# Editing a nanobody against a reverse transcriptase-like protein

The target is a reverse transcriptase-like protein from Nostocaceae: MHYYSHPGFNHISSSQVTVYCYAISKKNPGWSIAATYNLDRKILATTRQYLGDVPKNIAEYHSIILGLKKSQELNFRNVMLCSNNLRVINQLQGFGEVDDLALMPLYHQVILLLSRFQFYKLEYRSWSEMKVMFSTILDMTEK

The starting binder is a nanobody, numbered sequentially along its chain: DVQLVESGGGLVQPGGSLRLSCAASESIFGLGLMAWYRQGPGEQRELVAVIQRSGNTIYADSVKGRFTISRDNAKNMVYLLMSNLRPEDTAVYYCNRFQIGPWGQGTQVTVSS

Backbone model:
């Protein structure tokens, strides 16, 4: 049983979403995918973008942009962003530098998108958890 | 722990300038992103500017071209040079990592005609 969260900065809101972001790059075509869930674990939206043959980090940043834009479009103010890419999570948390010229504009866009939310959190998720969240989308993109 | 000290705020006329300073502990400052936020009366806290350890910067549209964020990694200091100040820039200014976390006391900036 959980009692209290940390004092001070806890935001309790029914307007929170969890966004799972992933990129498919093992096969052509490559895709960026985001899935948005409410607190009751019901899917609210799925978004995908065909990118062709792009580097994995590029596709993963695009998947984050898709998810954050959809969450903002749906008028959610609080977001938990989940990814299985620890490097991207670390970069967005400031523990890794982004100095790749192709990646820099996407990184800037994500930083600005995150800043528009009232509350956001970045979390790593294992591939096994991520796969469950995308099962319907993965079937659709492989057809 | 709370190891953030913001300073440099004050009362200034529209069009004026101020330079804010932030002393942060190594555990907060480290290799991470540092940011300035502000909170106006009755408003929610909003991002003003972000700076990477390398010096790369990102600005909110409302302050782009008027404010300059900088950092001194050797001294664990972050600065915000504010120019051409407007009444809507009136707020308590906070520095922190680019993430939700413990906040300092902030420093009040009041732009009054």
């Amino acid at each position: 049983m959980h009692y209290y969260s940390h004092p001070g900065f806890n935001h309790i809101s029914s307007s929170q979403v969890t966004v799972y972001c992933y990129a498919i790059s093992k096969k052509n075509p490559g895709w960026s995918i985001a899935a948005t869930y409410n607190l009751d674990r019901k899917i609210l939206a799925t978004t995908r973008q065909y990118l062709g043959d792009v580097p994995k980090n590029i596709a993963e940043y695009h998947s984050i942009i898709l998810g954050l834009k959809k969450s903002q479009e749906l008028n959610f103010r609080n977001v938990m962003l989940c990814s299985n890419n620890l490097r991207v999570i670390n970069q967005l948390q400031g523990f890794g530098e982004v100095d790749d010229l192709a990646l820099m504009p996407l990184y800037h866009q994500v930083i600005l998108l995150l800043s528009r939310f009232q509350f956001y959190k970045l979390e790593y998720r294992s591939w096994s958890e991520m796969k469950v969240m995308f099962s319907t989308i993965l079937d659709m993109t492989e057809k | 722990d709370v190891q953030l000290v913001e300073s440099g705020g004050g009362l200034v006329q529209p069009g004026g300038s101020l330079r804010l300073s932030c002393a942060a502990s190594e555990s907060i400052f480290g290799l991470g992103l540092m940011a300035w936020y502000r909170q106006g009366p009755g408003e929610q806290r909003e991002l003003v500017a972000v700076i990477q350890r390398s010096g790369n910067t990102i600005y909110a549209d409302s302050v782009k071209g008027r404010f300059t964020i900088s950092r001194d990694n050797a001294k664990n200091m972050v600065y915000l040079l504010m120019s051409n100040l407007r009444p809507e820039d009136t707020a308590v200014y906070y520095c922190n990592r680019f993430q939700i976390g413990p906040w300092g006391q902030g420093t009040q900036v009041t732009v009054s005609s």

All structures and outcomes here are computed predictions about the interface, not measurements.

## The three CDR loops

What happens when L33D and R97I are made together? The binder's Leu33, in CDR1, packs against target Gly94, while its Arg97, in CDR3, only grazes target Phe95. Predicted affinity falls sharply, and the mutant has no reliable modelled pose. Burying a charged aspartate where leucine sat could be costly, but the two edits cannot be judged separately.

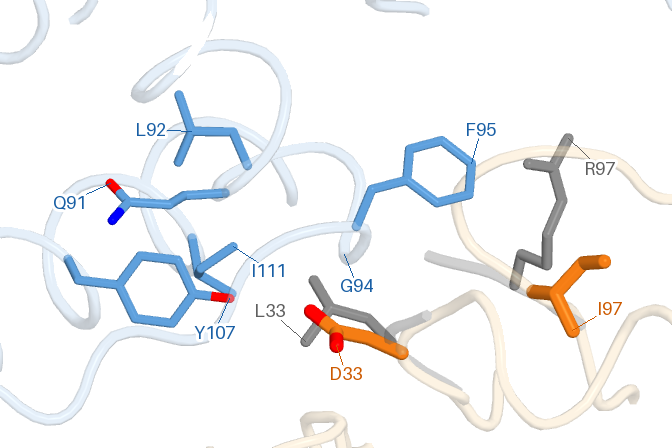
L33D and R97I are overlaid on the earlier pose near target Gly94 and Phe95, with old side chains gray, new ones orange and target residues blue. The close-ups each come from a single predicted structure, whose polar contacts are dashed; the text goes by what most predictions agree on, which may be fewer bonds.

How does I58Y fare? The binder's Ile58, in CDR2, rests on His108, Ile111 and Leu112 of a target helix. Predicted binding is far weaker, and the mutant cannot be placed with confidence. A tyrosine ring is probably too bulky for a site so close against the helix.

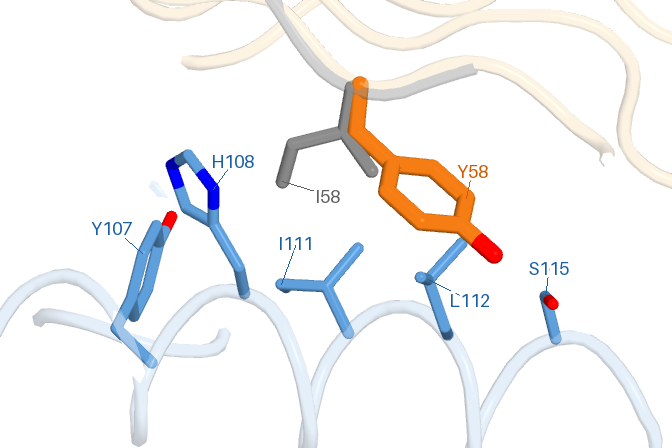
I58Y is overlaid on the earlier pose beside target His108, Ile111 and Leu112.

What about pairing I100M with G101V in CDR3? The binder's Ile100 lies against target Phe119, and its Gly101 makes no lasting contact. The mutant underperforms in silico, and its pose is uncertain. Valine may restrict a backbone that needs glycine's freedom, though methionine could also be responsible.

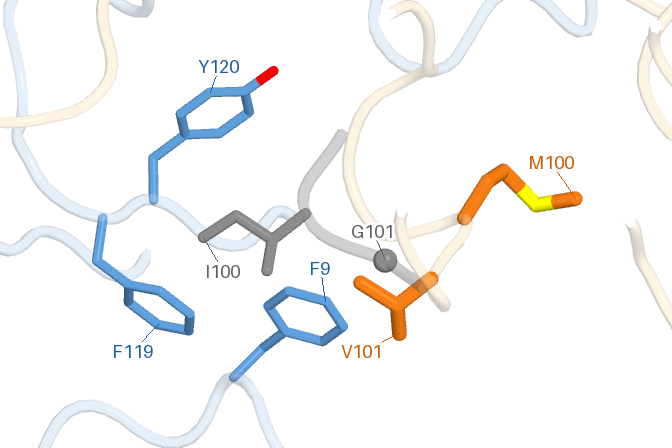
I100M and G101V are overlaid on the earlier pose, with target Phe9, Phe119 and Tyr120.

And Y59F with G101R? The binder's Tyr59, in CDR2, just brushes target Leu112, while its Gly101 has no steady partner. This pair is predicted to impair binding, and no dependable pose emerges. Both mutants that replace Gly101 do poorly, which suggests the glycine helps shape CDR3, but neither isolates it.

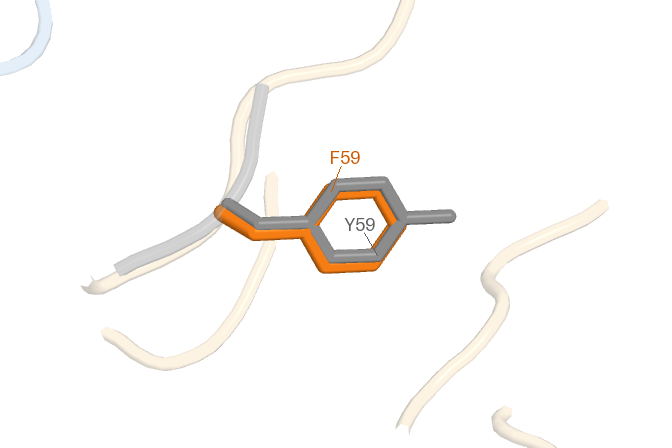
Y59F is overlaid on the earlier pose, with no target residue near enough to draw.

What does L31P do in CDR1? The binder's Leu31 makes only glancing contact with target Gly94. Predicted affinity falls, so the starting design remains the incumbent. With no trustworthy pose, contacts offer no explanation, although proline may force an unfavorable shape on the loop.

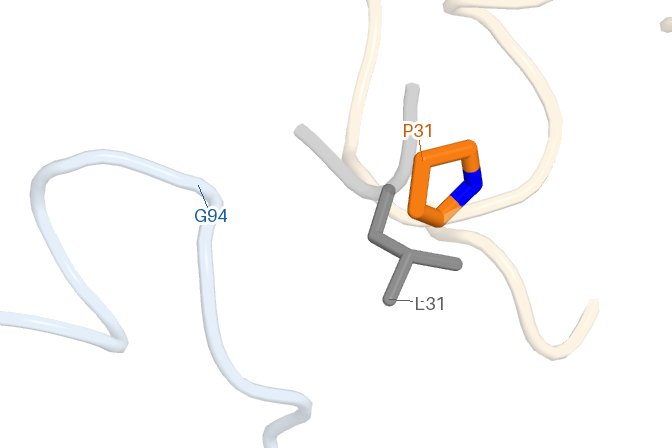
L31P is shown with target Gly94.

## CDR2 and CDR3 along the helix and strand

What follows from combining Q52M and N56Y in CDR2? The binder's Gln52 packs against target Tyr107, and its Asn56 barely reaches target Val98 and Met104. Predicted binding is stronger, and this mutant becomes the incumbent.

Met52 keeps the contact with target Tyr107 and adds Val98. Tyr56 lies on target Met104 and hydrogen-bonds to His108. Two contacts disappear: the hydrogen bond from binder Ser54 to target Glu97, and the packing of binder Ile100 on target Phe119. Better coverage of a largely hydrophobic patch probably outweighs those losses, though neither edit can take the credit alone.

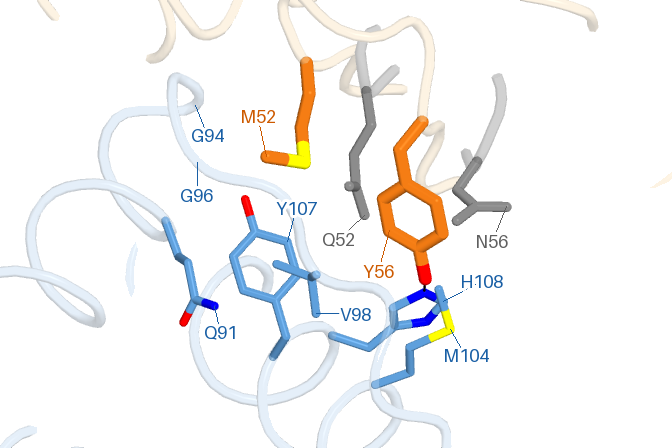
Q52M and N56Y are shown among target Val98, Met104, Tyr107 and His108.

How does the new incumbent respond to I100P? Its Ile100 now has no consistent contact with the target. Predicted affinity rises, and the edit is carried forward. Pro100 packs against Tyr120 on a target strand. Its ring may both offer a compact nonpolar surface and stiffen CDR3 in a suitable shape.

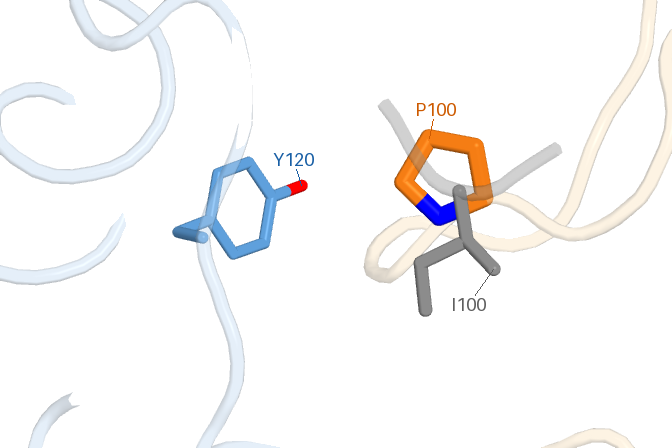
I100P is shown beside target Tyr120.

What is the effect of R53Q? The binder's Arg53, in CDR2, leans on target Phe95. Predicted binding is essentially unchanged, and the incumbent stays. Gln53 also packs on Phe95 and forms a backbone-to-backbone hydrogen bond with target Gly94, which binder Met52 now touches too. Meanwhile binder Phe98 loses its backbone hydrogen bond to target Tyr120. The gains and the loss may cancel, and arginine's charge appears dispensable.

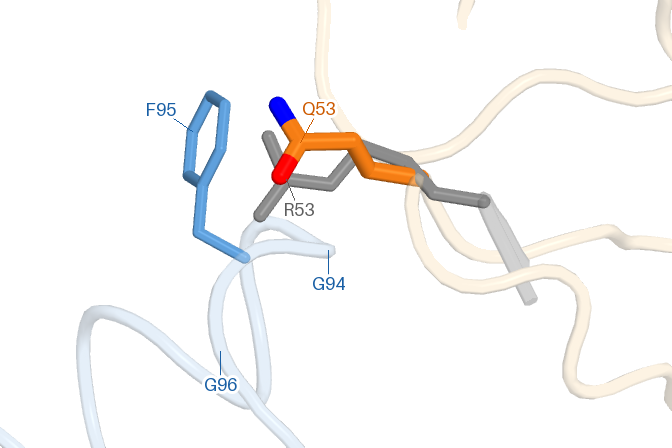
R53Q is shown by target Gly94, Phe95 and Gly96.

## CDR1 and the loop around target Gly94

What comes of L31S? In the incumbent, Leu31 lightly touches target Gln93 and Phe95. The edit is expected to hurt binding. Ser31 skims the same residues as well as Gly94, so the contacts say little about why. Leucine may supply loose hydrophobic cover or support CDR1 in a way that serine cannot.

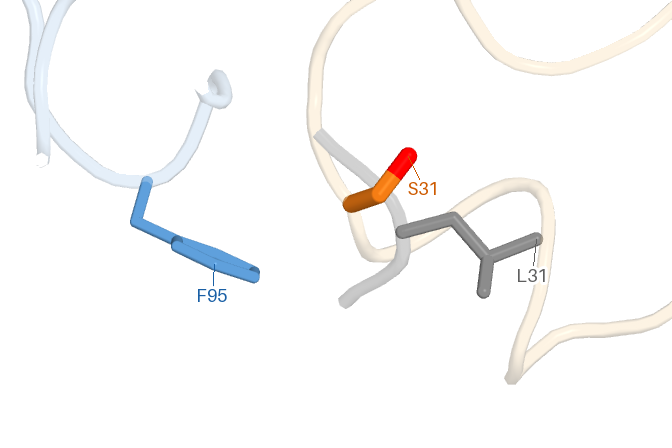
L31S is shown near target Phe95.

How does L31P behave now that the binder carries Q52M, N56Y and I100P? It again replaces Leu31, with its faint contacts to target Gln93 and Phe95. The mutant underperforms the incumbent in silico. Pro31 does pack on Phe95, so closer contact alone is not enough. Taken with the serine result, this suggests that leucine helps maintain the loop's shape.

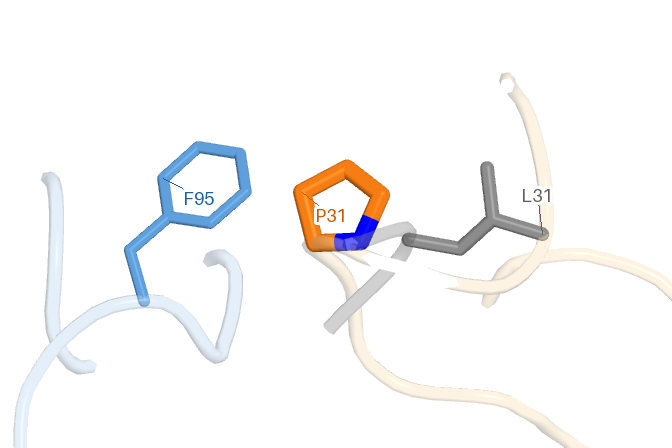
L31P is shown next to target Phe95.

What happens with L33N? The binder's Leu33 sits against target Gln93 and Gly94. Predicted affinity falls steeply. Yet Asn33 still packs on Gly94 and gains hydrogen bonds to target Tyr107 and the backbone of target Leu92. Those bonds probably fail to repay the cost of stripping water from an amide and losing leucine's nonpolar bulk. The earlier mutant containing L33D fits this reading.

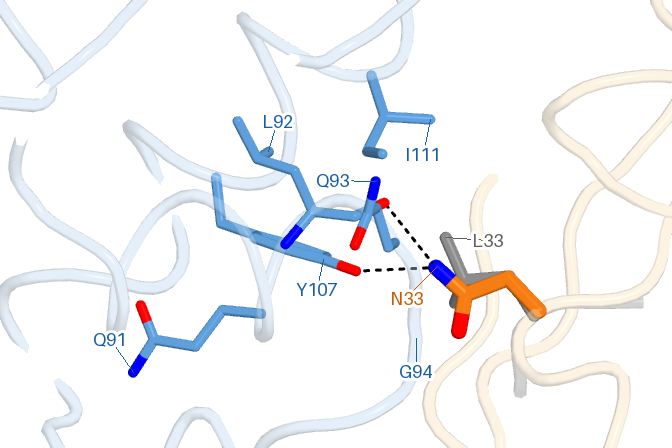
L33N is shown among target Leu92, Gln93, Gly94 and Tyr107.

## The strand at target Tyr120 and the neighboring helix

Where does P100E lead? The binder's Pro100 rests on target Tyr120. Predicted binding is weaker, so proline stays. Glu100 finds no stable partner. The flexible, charged side chain gives up the ring contact, and probably some of the loop's rigidity too.

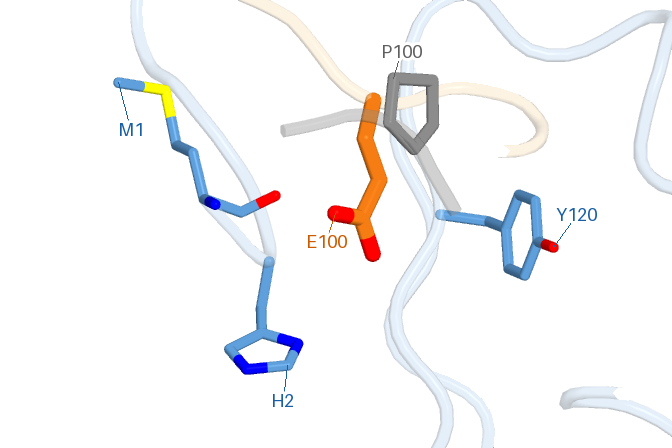
P100E is shown with target Met1, His2 and Tyr120.

What do R53K and F98L do together? The binder's Arg53 packs on target Phe95. Its Phe98, in CDR3, contacts target Ile111, Leu114, Ser115 and Tyr120, with a backbone hydrogen bond to the last. The pair is predicted to impair binding.

The pose shifts, Leu98 retains only target Ile111, and Lys53 trades Phe95 for a backbone hydrogen bond to target Glu97. Binder Leu31, Met52 and Gln99 gain packing on target Phe95, Met104 and Gln93, respectively. Losing the broad aromatic side chain is the likelier cause, since position 53 tolerated glutamine, but F98L is never tested alone.

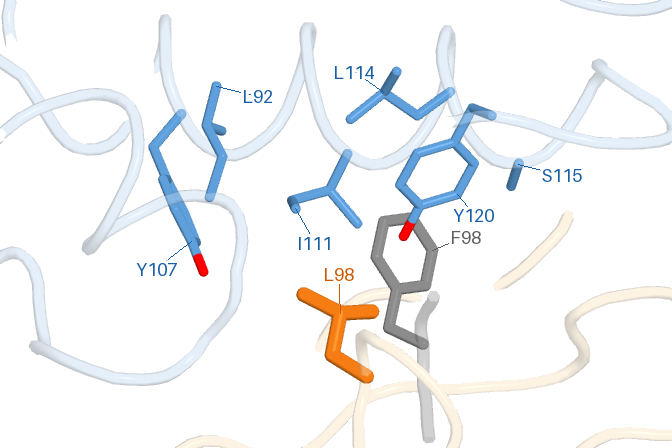
F98L is shown among target Ile111, Leu114, Ser115 and Tyr120.

How about Y59Q? The binder's Tyr59 only skirts target Leu112. Predicted affinity holds about level, and the incumbent keeps its tyrosine. Gln59 makes the same marginal contact, which suggests that this position adds little to the interface.

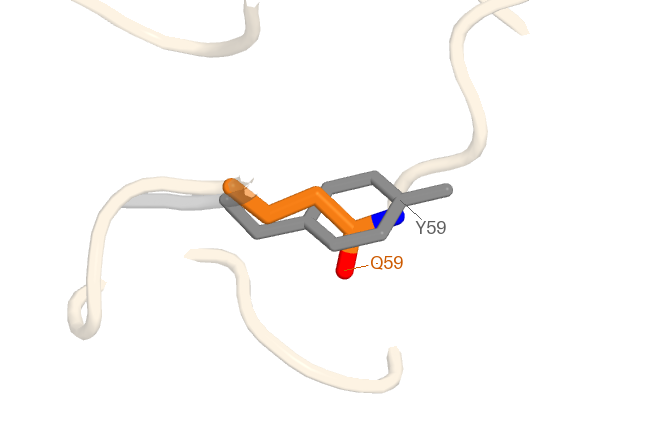
Y59Q is shown with no target residue close enough to draw.

What results from I58V? The binder's Ile58 presses on target His108, Ile111 and Leu112. The edit is predicted to improve binding, and it is kept.

The pose shifts, and Val58 meets target Tyr107, His108 and Ile111. Binder Val50 gains packing on target Ile111 and binder Met52 on target Gly94, while binder Arg53 forms a backbone-to-backbone hydrogen bond with that glycine. Removing one carbon probably lets CDR2 settle more snugly, consistent with the poor showing of bulky tyrosine here.

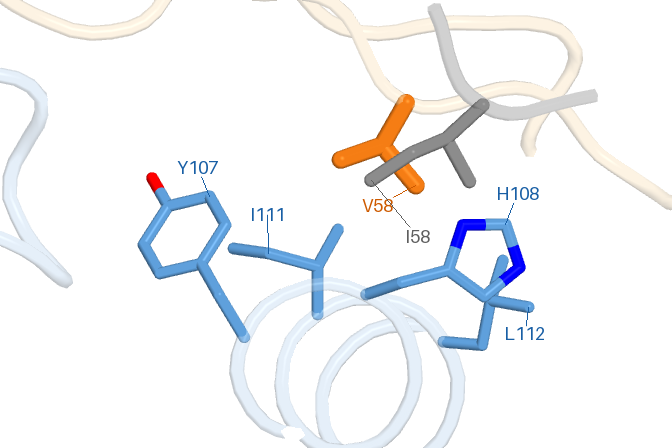
I58V is shown against target Tyr107, His108, Ile111 and Leu112.

## What the target wants from a binder

The best design carries Q52M, N56Y, I58V and I100P. Its predicted binding is far stronger than that of the starting design, and its interface is modelled with confidence.

Its sequence is: DVQLVESGGGLVQPGGSLRLSCAASESIFGLGLMAWYRQGPGEQRELVAVIMRSGYTVYADSVKGRFTISRDNAKNMVYLLMSNLRPEDTAVYYCNRFQPGPWGQGTQVTVSS

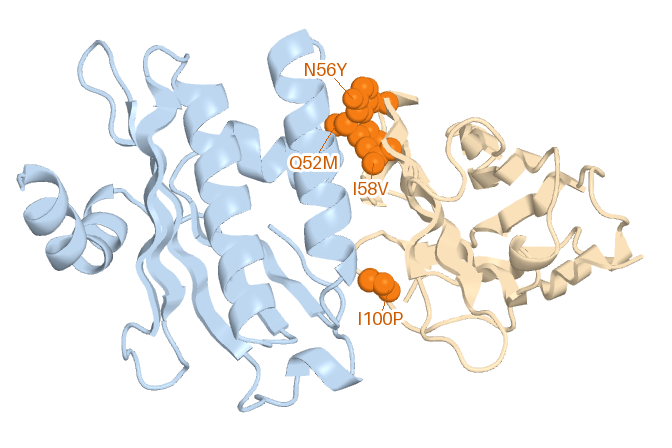
The final complex is shown with the target pale blue, the binder pale orange and the side chains that differ from the start as orange spheres.

The predictions favor close, mostly nonpolar coverage of the target helix from Met104 to Ser115. On the binder, that means a small branched residue at 58, with Val50 and framework Leu47 also contacting the helix. Flexible Met52 reaches from target Tyr107 into the adjoining loop, and aromatic Tyr56 covers target Met104 and Tyr107; these two are supported only as a pair.

At the target's Gly94 loop, the predictions favor hydrophobic leucine at binder positions 31 and 33. Backbone hydrogen bonds join binder Leu33 to target Gln93 and binder Arg53 to target Gly94, and glutamine serves about as well at 53.

Toward the strand, a large aromatic residue appears useful at binder position 98, spanning target Ile111, Leu114, Ser115 and Tyr120, while binder Gln99 hydrogen-bonds to the Tyr120 backbone. Proline is favored at binder position 100, perhaps for loop shape, since it is not among the final design's main contacts.

The predictions argue against polar replacements for binder Leu33, a bulky ring at 58, serine or proline at 31, and glutamate at 100. More tentatively, they argue against shrinking binder Phe98 or replacing Gly101.